Designing a minibinder for thioredoxin

The target is thioredoxin from the Terrabacteria group.

Target sequence: MSKLDITSFEDFKEKIAGNETVLVDFYAVWCGPCKMTAPIIEEIAAEAQDFKVYKVDVDNVPDAAVAYGVSSIPTIISFKGGKEHARHIGYGDKNTLLALLK

Starting binder sequence: DKEAKEFFEFLEKIAEKFRKLKRKPLSEEDKKELDRRVKYFKENLGEKYGFKEEVMEVPDPDDPNKTYELRIIRLKEPNGFERGILIAYRLNQ

The predicted pose of the binder on its target:
Amino acid sequence: MSKLDITSFEDFKEKIAGNETVLVDFYAVWCGPCKMTAPIIEEIAAEAQDFKVYKVDVDNVPDAAVAYGVSSIPTIISFKGGKEHARHIGYGDKNTLLALLK
Amino acid sequence: DKEAKEFFEFLEKIAEKFRKLKRKPLSEEDKKELDRRVKYFKENLGEKYGFKEEVMEVPDPDDPNKTYELRIIRLKEPNGFERGILIAYRLNQ
């Protein structure tokens, strides 16, 4: 379990509700493409200054996945002001995922 | 493999269609087609691809007295990891 993991739907709602941009990686531990994306998400998180990065394991927090219509994993969603701003479905390189913040 | 690729493409399309419904009930026709396609794949190709399906009820975020049915379908890749798709829908009003 990464320190970026959100562990409940209540926690998820609190984490995305602020004024900061929030990037969330929806994943599962068994998912091959998710494993390829994970180190990129960790790198983005380590360099983040003006935004926050979290992860949601869809097996642990399925209500967050349902709330935002996550169907394919990984899905990476950016939130601004508590609202979905952009999403990327599937594996994405660093530049692709950072583009979600714009 | 062509049949597995076509099945996953179908699931991706149906999942996107259901996402666009924005919590509106799933049509009976779409549910029947989903069930038919999943049953066919499970019975004919399921062992080959390590087919697993988990079905759970998840509360509607906007109405705690209503639920979604969430289906998680997993297929095994040669490297031992799995690919999966989540399909969520409401069946009522």
């Amino acid at each position: 379990m990464s320190k970026l993991d959100i562990t409940s739907f209540e926690d998820f709602k609190e984490k995305i509700a602020g004024n900061e941009t929030v990037l969330v990686d929806f994943y599962a531990v068994w998912c091959g493409p998710c494993k390829m994306t994970a180190p990129i998400i960790e790198e983005i998180a380590a360099e983040a200054q003006d935004f926050k990065v979290y992860k949601v394991d869809v097996d642990n927090v399925p209500d967050a996945a349902v709330a935002y219509g996550v169907s394919s994993i990984p899905t990476i969603i950016s939130f601004k002001g508590g609202k979905e701003h952009a999403r990327h479905i599937g594996y994405g390189d660093k530049n692709t995922l950072l583009a979600l913040l714009k | 493999d062509k049949e597995a690729k076509e099945f996953f493409e179908f699931l991706e399309k149906i999942a996107e269609k259901f996402r666009k419904l924005k919590r509106k009930p799933l049509s009976e026709e779409d549910k029947k087609e989903l069930d038919r396609r999943v049953k066919y794949f499970k019975e004919n190709l399921g062992e080959k691809y390590g087919f697993k399906e988990e079905v759970m009820e998840v509360p509607d975020p906007d109405d705690p007295n209503k639920t979604y049915e969430l289906r998680i379908i997993r297929l095994k890749e040669p490297n031992g990891f799995e690919r999966g798709i989540l399909i969520a829908y409401r069946l009522n009003q």

All structures and binding effects described here are inferred by computation, not observed in experiments.

What happens when the starting binder takes the replacements Arg19→Tyr/Glu54→Asp/Ile72→Gln/Ala88→Met? The variant comes out far behind in the prediction, so the starting design remains the baseline. Originally, helical Arg19 rests against target Gly69, while the strand residues Ile72 and Ala88 touch target Trp30 and Val66, respectively. Glu54 sits near the like-charged target Asp59, a pairing that aspartate would not relieve. The variant has no reliable bound structure, and no single replacement can be blamed.

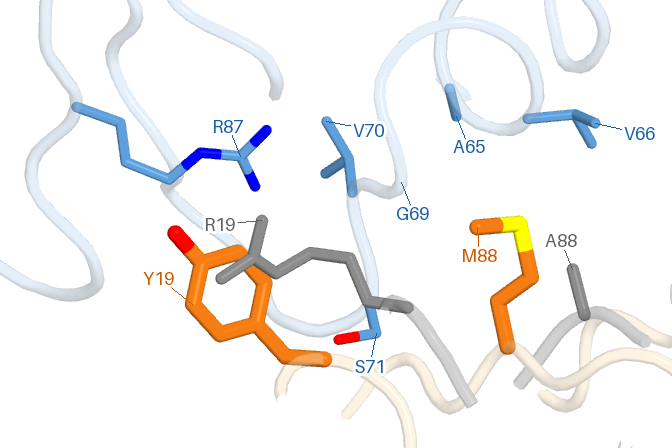
Arg19→Tyr and Ala88→Met near target Val66, Gly69 and Arg87, with old side chains in gray, new ones in orange and target residues in blue. Dashes in these pictures mark polar contacts in a single prediction; the discussion ignores those that don't recur across predictions.

How does Tyr89→Arg, in the binder's third strand, compare? Predicted affinity is higher, and this variant becomes the baseline. Neither side chain keeps steady contact with thioredoxin. Elsewhere, binder Glu12 gains a hydrogen bond to target Ser72, and binder Ala88 loses its contact with target Val66. Any benefit is presumably indirect.

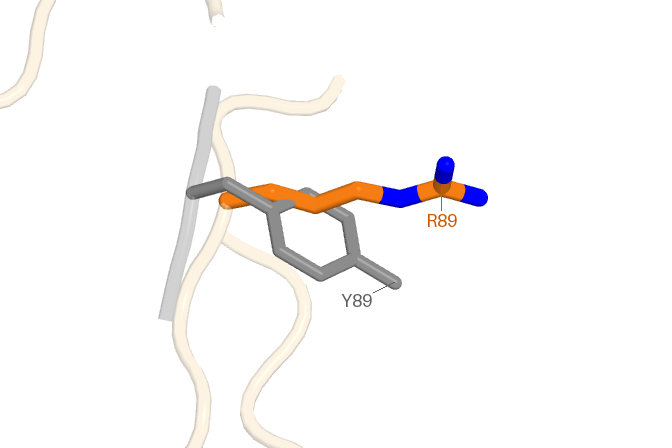
Tyr89→Arg, with no target residue close enough to be drawn.

What does Ile72→Leu do in the binder's second strand? Predicted affinity is much lower, and the baseline stands. Isoleucine lies against target Trp30, but with leucine the binder cannot be placed with confidence. The two side chains are equally large and both hydrophobic, so shape may matter: isoleucine branches next to the backbone, which suits a strand and may fit the tryptophan ring better.

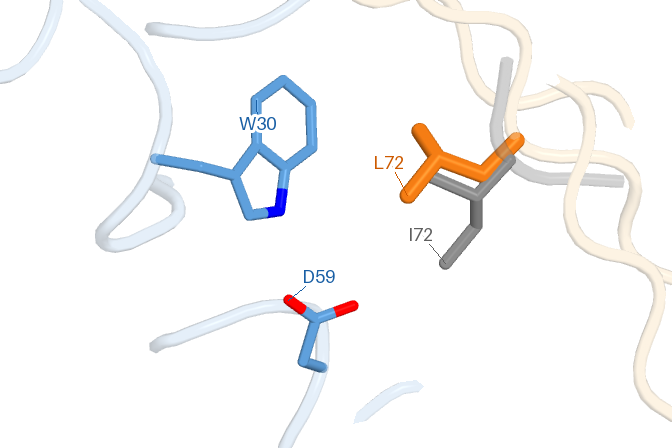
Ile72→Leu beside target Trp30 and Asp59.

Along the same strand, what is the effect of Arg74→His? This variant falls far behind in the prediction and is dropped. Arg74 also leans on target Trp30, and an arginine's long chain and flat, charged tip are well suited to an aromatic face. The shorter, mostly neutral histidine may be unable to supply that contact, though the modelled complex is too uncertain to show it.

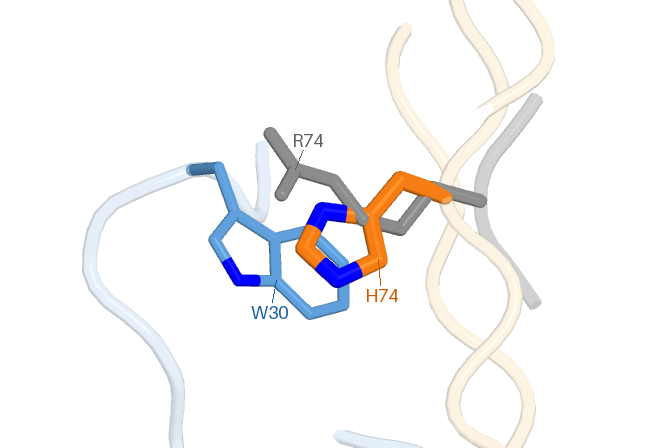
Arg74→His beside target Trp30.

How does the binder respond to Leu86→Pro in its third strand? Its predicted affinity is far lower, so the replacement is not kept. Leu86 nestles against target Val58, Ser71 and Ile73 and makes a backbone-to-backbone hydrogen bond with Ser71. Proline has no amide hydrogen to donate, distorts strands and lacks leucine's reach. Any of these could explain why no dependable binding arrangement emerges.

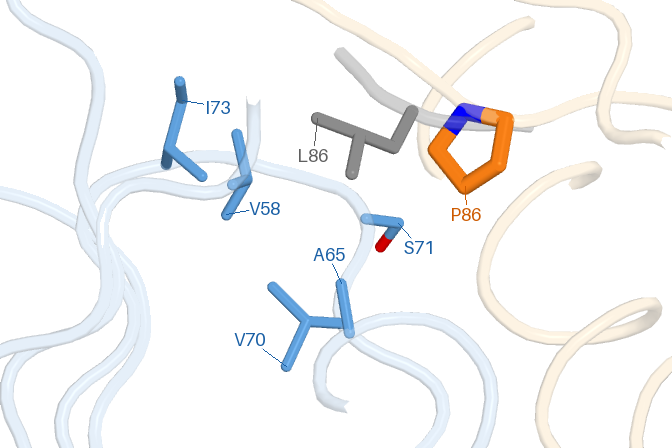
Leu86→Pro, overlaid on the baseline's pose, near target Val58, Ser71 and Ile73.

What comes of Arg19→Asn/Met56→Phe/Glu82→Arg/Ile85→Phe? The variant finishes well behind in the prediction, leaving the baseline unchanged. Asn19 hydrogen-bonds to target Arg87, removing a pairing of positive charges but giving up the contact with target Gly69. Phe56 meets target Pro62 as methionine did. Arg82 rests on target Trp30 without the backbone hydrogen bonds that Glu82 made to Trp30 and Gly32, and Phe85 only grazes target Ser71, against which isoleucine sat firmly. These losses may outweigh the relief of charge repulsion, but their effects cannot be separated.

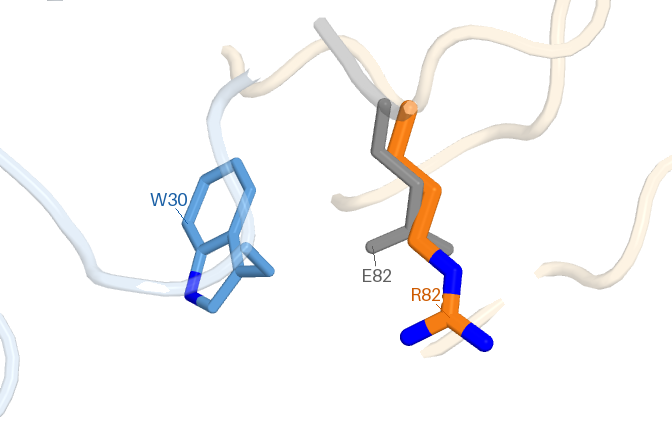
Glu82→Arg beside target Trp30.

Where does Arg23→Met, in a binder loop, leave the design? It comes out behind in the prediction, and arginine stays. Arg23 hydrogen-bonds to the backbone of target Ala67, whereas methionine makes nonpolar contact with target Val66 and Ala67. The polar link may be worth more here. That is uncertain because other contacts shift too: binder Asp62 gains a salt bridge with target Lys13, while binder Glu12 loses its bond to target Ser72.

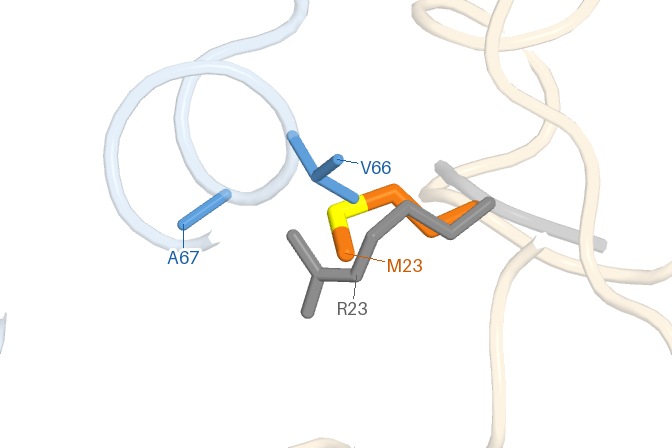
Arg23→Met near target Val66 and Ala67.

What if the binder carries Arg74→Val? Predicted affinity is much lower, with no trustworthy model of the complex, and the baseline holds. Valine favors strands, but it is short and uncharged. Together with the histidine result, this suggests that covering target Trp30 from this position takes arginine's length or its charged tip.

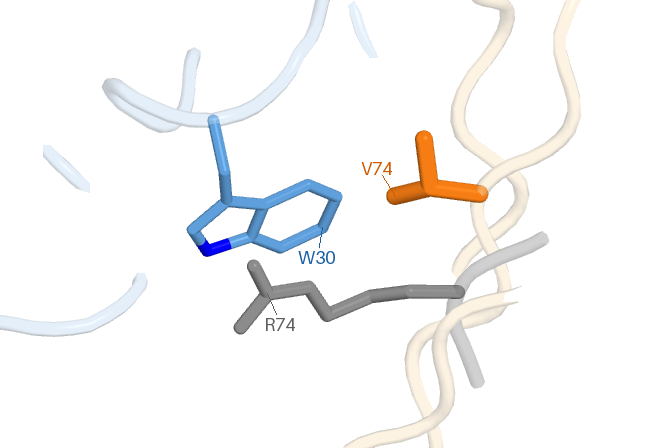
Arg74→Val beside target Trp30.

How does the combination Arg19→Glu/Arg74→Lys/Glu82→Lys/Gly84→Ser fare? It lands far behind in the prediction and is set aside. Glutamate at position 19 could in principle attract target Arg87. However, Lys74 lacks the flat group that arginine can lay on target Trp30, Lys82 reverses a charge beside the same tryptophan, and Ser84 adds a side chain where glycine skims target Trp30 and Ser71 to Ile73. The binder's placement is too uncertain to tell which matters.

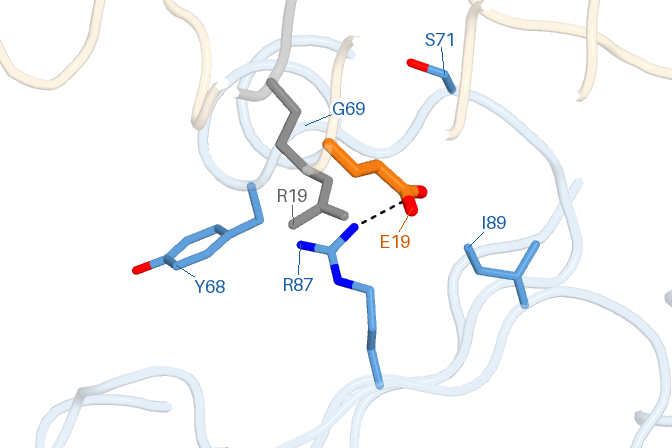
Arg19→Glu near target Gly69, Ser71 and Arg87.

What is the result of Ile72→Arg? Predicted affinity is lower, so isoleucine is retained. Arginine still touches target Trp30 and adds a salt bridge with target Asp59, but binder Leu86 loses contact with target Ile73. The salt bridge may partly offset a poorer fit, which would explain why arginine costs less than leucine did.

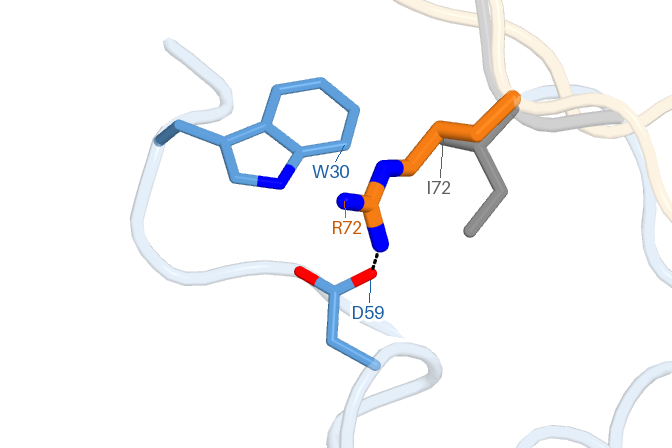
Ile72→Arg beside target Trp30 and Asp59.

How does the binder do with Pro78→Lys in one of its loops? It comes out ahead in the prediction, and the new baseline carries Lys78 along with Arg89. Neither proline nor lysine touches the target consistently, although binder Phe18 now reaches target Val66. A more flexible loop might let the binder settle differently, but the contacts offer no direct explanation.

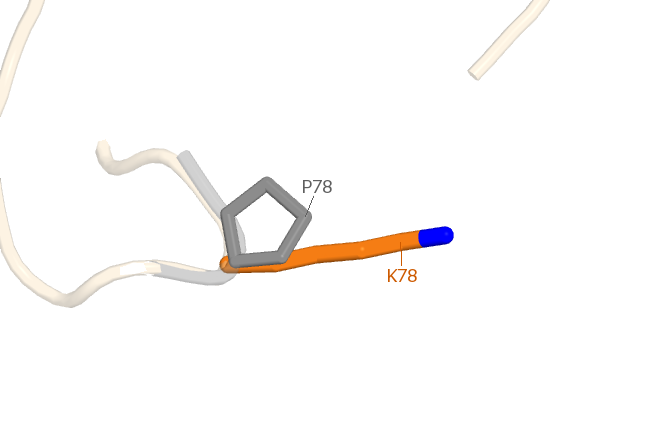
Pro78→Lys, with no target residue near enough to appear.

What follows from Glu82→Trp in the binder's third strand? Predicted affinity is far lower, and the variant is discarded. The new ring lies against target Trp30, and the backbone hydrogen bond to target Gly32 survives. The bond to Trp30 disappears, as does the contact between binder Phe81 and target Lys35. Added aromatic contact apparently does not make up for removing glutamate.

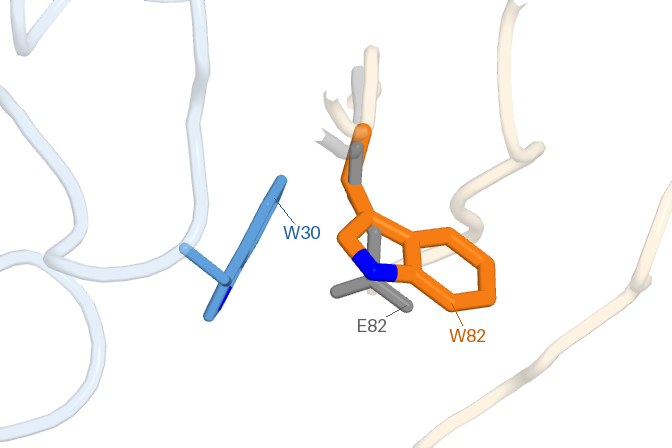
Glu82→Trp beside target Trp30.

And what about Glu82→Ala? This variant also trails far behind in the prediction, so Glu82 stays. Alanine preserves the backbone hydrogen bonds to target Trp30 and Gly32 and touches the tryptophan, while binder Phe18 loses contact with target Val66. The contacts explain little of so large a drop. Since both small and bulky replacements do poorly, glutamate's charge or polarity may itself matter.

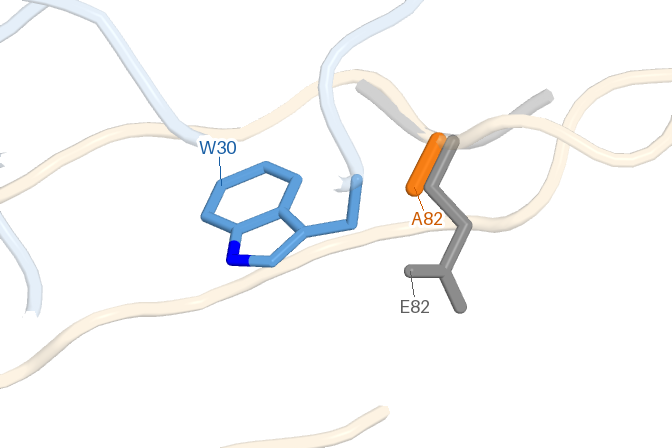
Glu82→Ala beside target Trp30.

How does Leu26→Ser/Glu54→Lys/Val55→Ile/Met56→Val measure up? The variant comes out ahead in the prediction, and the whole set joins the baseline. In the binder's first strand, Lys54 turns an unfavorable charge pairing with target Asp59 into a salt bridge, and Val56 maintains the contact with target Pro62. Positions 26 and 55 make no lasting target contact before or after. Binder Phe81 moves from target Lys35 to Met36, and binder Glu82 trades its backbone bond to target Trp30 for close contact with that residue. The charge reversal is a plausible contributor, but it is not tested alone.

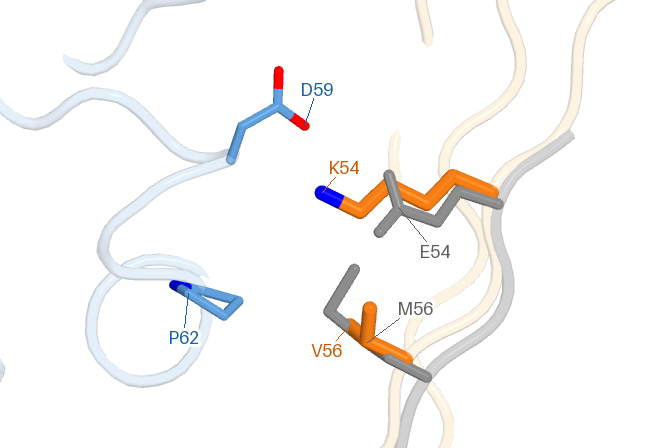
Met56→Val and Glu54→Lys near target Pro62 and Asp59.

What does the binder make of Arg23→Leu/Tyr68→Trp/Leu70→Ile/Ala88→Met? Predicted affinity is much lower, and none of these replacements is carried forward. Leu23 loses arginine's hydrogen bond to target Ala67. Trp68 still meets target Val66, and Ile70 still meets target Pro62 and Val66. Met88 reaches target Ala65, Val66 and Val70, where alanine only brushed Val66. Meanwhile, binder Val56, Val58 and Leu86 lose contact with target Pro62, Asp63 and Ile73, respectively. Extra bulk may be displacing the binder's sheet, though no one replacement is shown to be responsible.

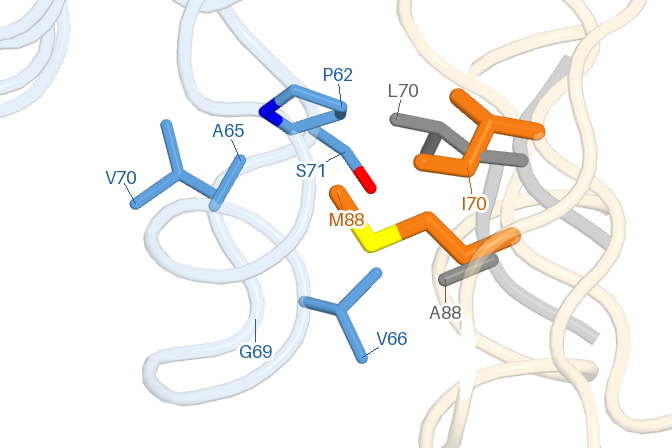
Ala88→Met and Leu70→Ile near target Pro62, Ala65, Val66 and Val70.

How does Leu86→Glu affect the binder? It falls far behind in the prediction, and the baseline is unchanged. The leucine occupies a largely nonpolar site by target Val58 and Ile73. Glutamate could still form the backbone bond to target Ser71, but burying its charge there would probably be costly. No credible docked structure results.

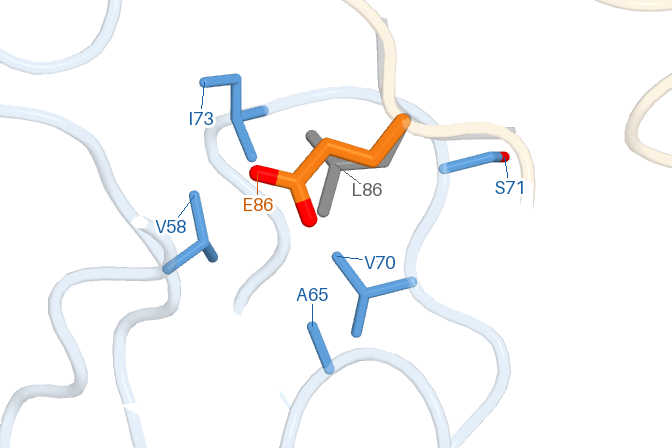
Leu86→Glu, overlaid on the baseline's pose, near target Val58, Ser71 and Ile73.

At the same position, what does Leu86→Ile do? Predicted affinity is lower, though the drop is smaller than with proline or glutamate, and leucine stays. Isoleucine keeps the contacts with target Val58 and Ser71, including the backbone pairing, but misses target Ile73. The salt bridge from binder Lys54 to target Asp59 also disappears. The site seems to favor leucine's particular shape as well as its hydrophobicity.

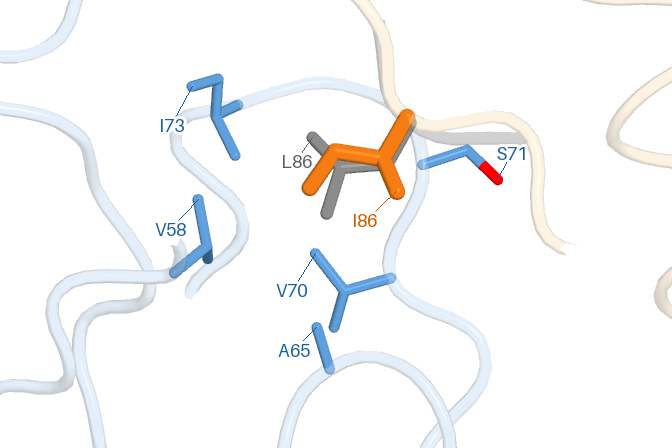
Leu86→Ile near target Val58, Ser71 and Ile73.

What happens with Leu70→Phe in the binder's second strand? The variant comes out behind in the prediction and is not adopted. Phenylalanine keeps leucine's contacts with target Pro62 and Val66 and adds target Ala65. However, binder Arg23, Val56 and Leu86 lose their links to target Ala67, Pro62 and Ile73, respectively. The larger ring may gain local contact at the expense of the surrounding fit.

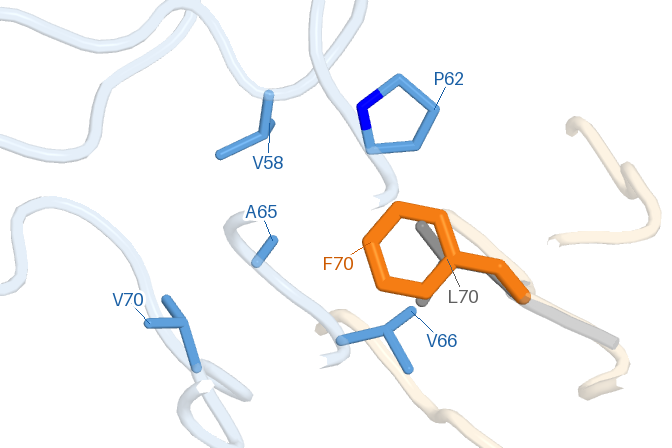
Leu70→Phe near target Pro62, Ala65 and Val66.

How does Tyr68→Ile, on that same strand, turn out? Predicted affinity is lower, so tyrosine remains. Both side chains touch target Val66, but with isoleucine, binder Arg23 loses its bond to target Ala67, Val56 leaves target Pro62, and Phe81 leaves target Met36. Tyrosine may help position the binder, although its own contact does not explain the difference.

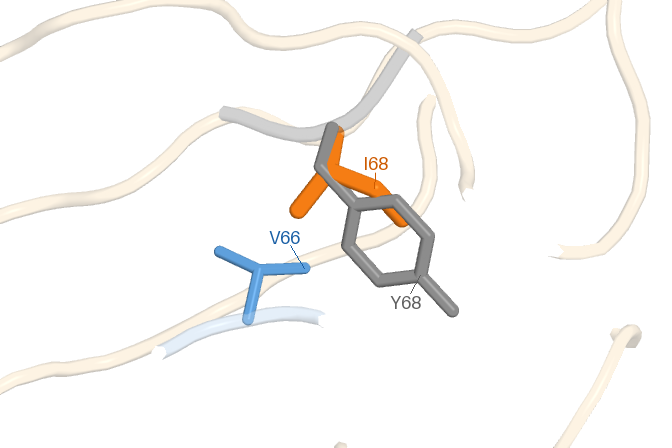
Tyr68→Ile beside target Val66.

The best design overall carries Leu26→Ser/Glu54→Lys/Val55→Ile/Met56→Val/Pro78→Lys/Tyr89→Arg. It comes out far ahead of the starting binder in the prediction, with a confidently modelled interface.

Final binder sequence: DKEAKEFFEFLEKIAEKFRKLKRKPSSEEDKKELDRRVKYFKENLGEKYGFKEKIVEVPDPDDPNKTYELRIIRLKEKNGFERGILIARRLNQ

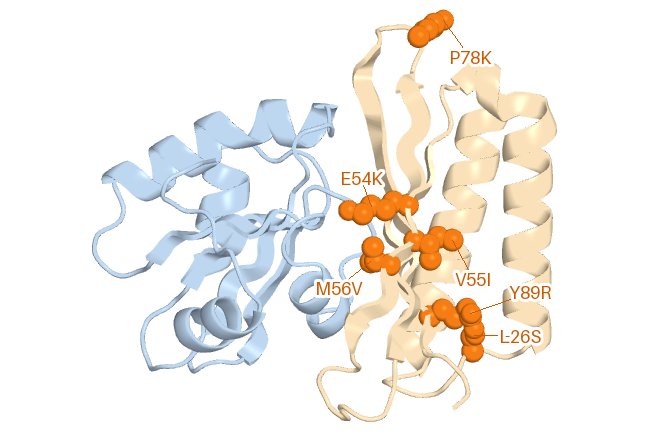
The final complex, with the target in pale blue, the binder in pale orange and the side chains that differ from the start as orange spheres.

The predictions favor a binder that surrounds thioredoxin's Trp30 with Ile72, Arg74 and Glu82. Position 72 appears to want isoleucine's branched shape, position 74 a long side chain with arginine's flat, charged tip, and position 82 glutamate, for reasons the contacts leave unclear. The binder's third strand makes backbone hydrogen bonds from Glu82 to target Gly32 and from Leu86 to target Ser71, with the leucine side chain fitting against target Val58 and Ile73. Binder Phe81 covers target Gly32, Pro33 and Met36.

Over target Pro62 and Val66, the favored design presents a mostly nonpolar surface made of Val56, Val58, Tyr68 and Leu70. Its polar links are Arg23 to the backbone of target Ala67 and Lys54 to target Asp59, although the lysine's benefit is seen only in combination. Arg89 and Lys78 show that positions without steady target contact can also raise predicted affinity.

The predictions argue against proline or a negative charge at binder position 86, shorter side chains at 74, a nonpolar residue at 23 and phenylalanine at 70. Even swaps between leucine and isoleucine are disfavored at 72 and 86, and a new contact is no guarantee of a predicted gain when the surrounding fit is disturbed.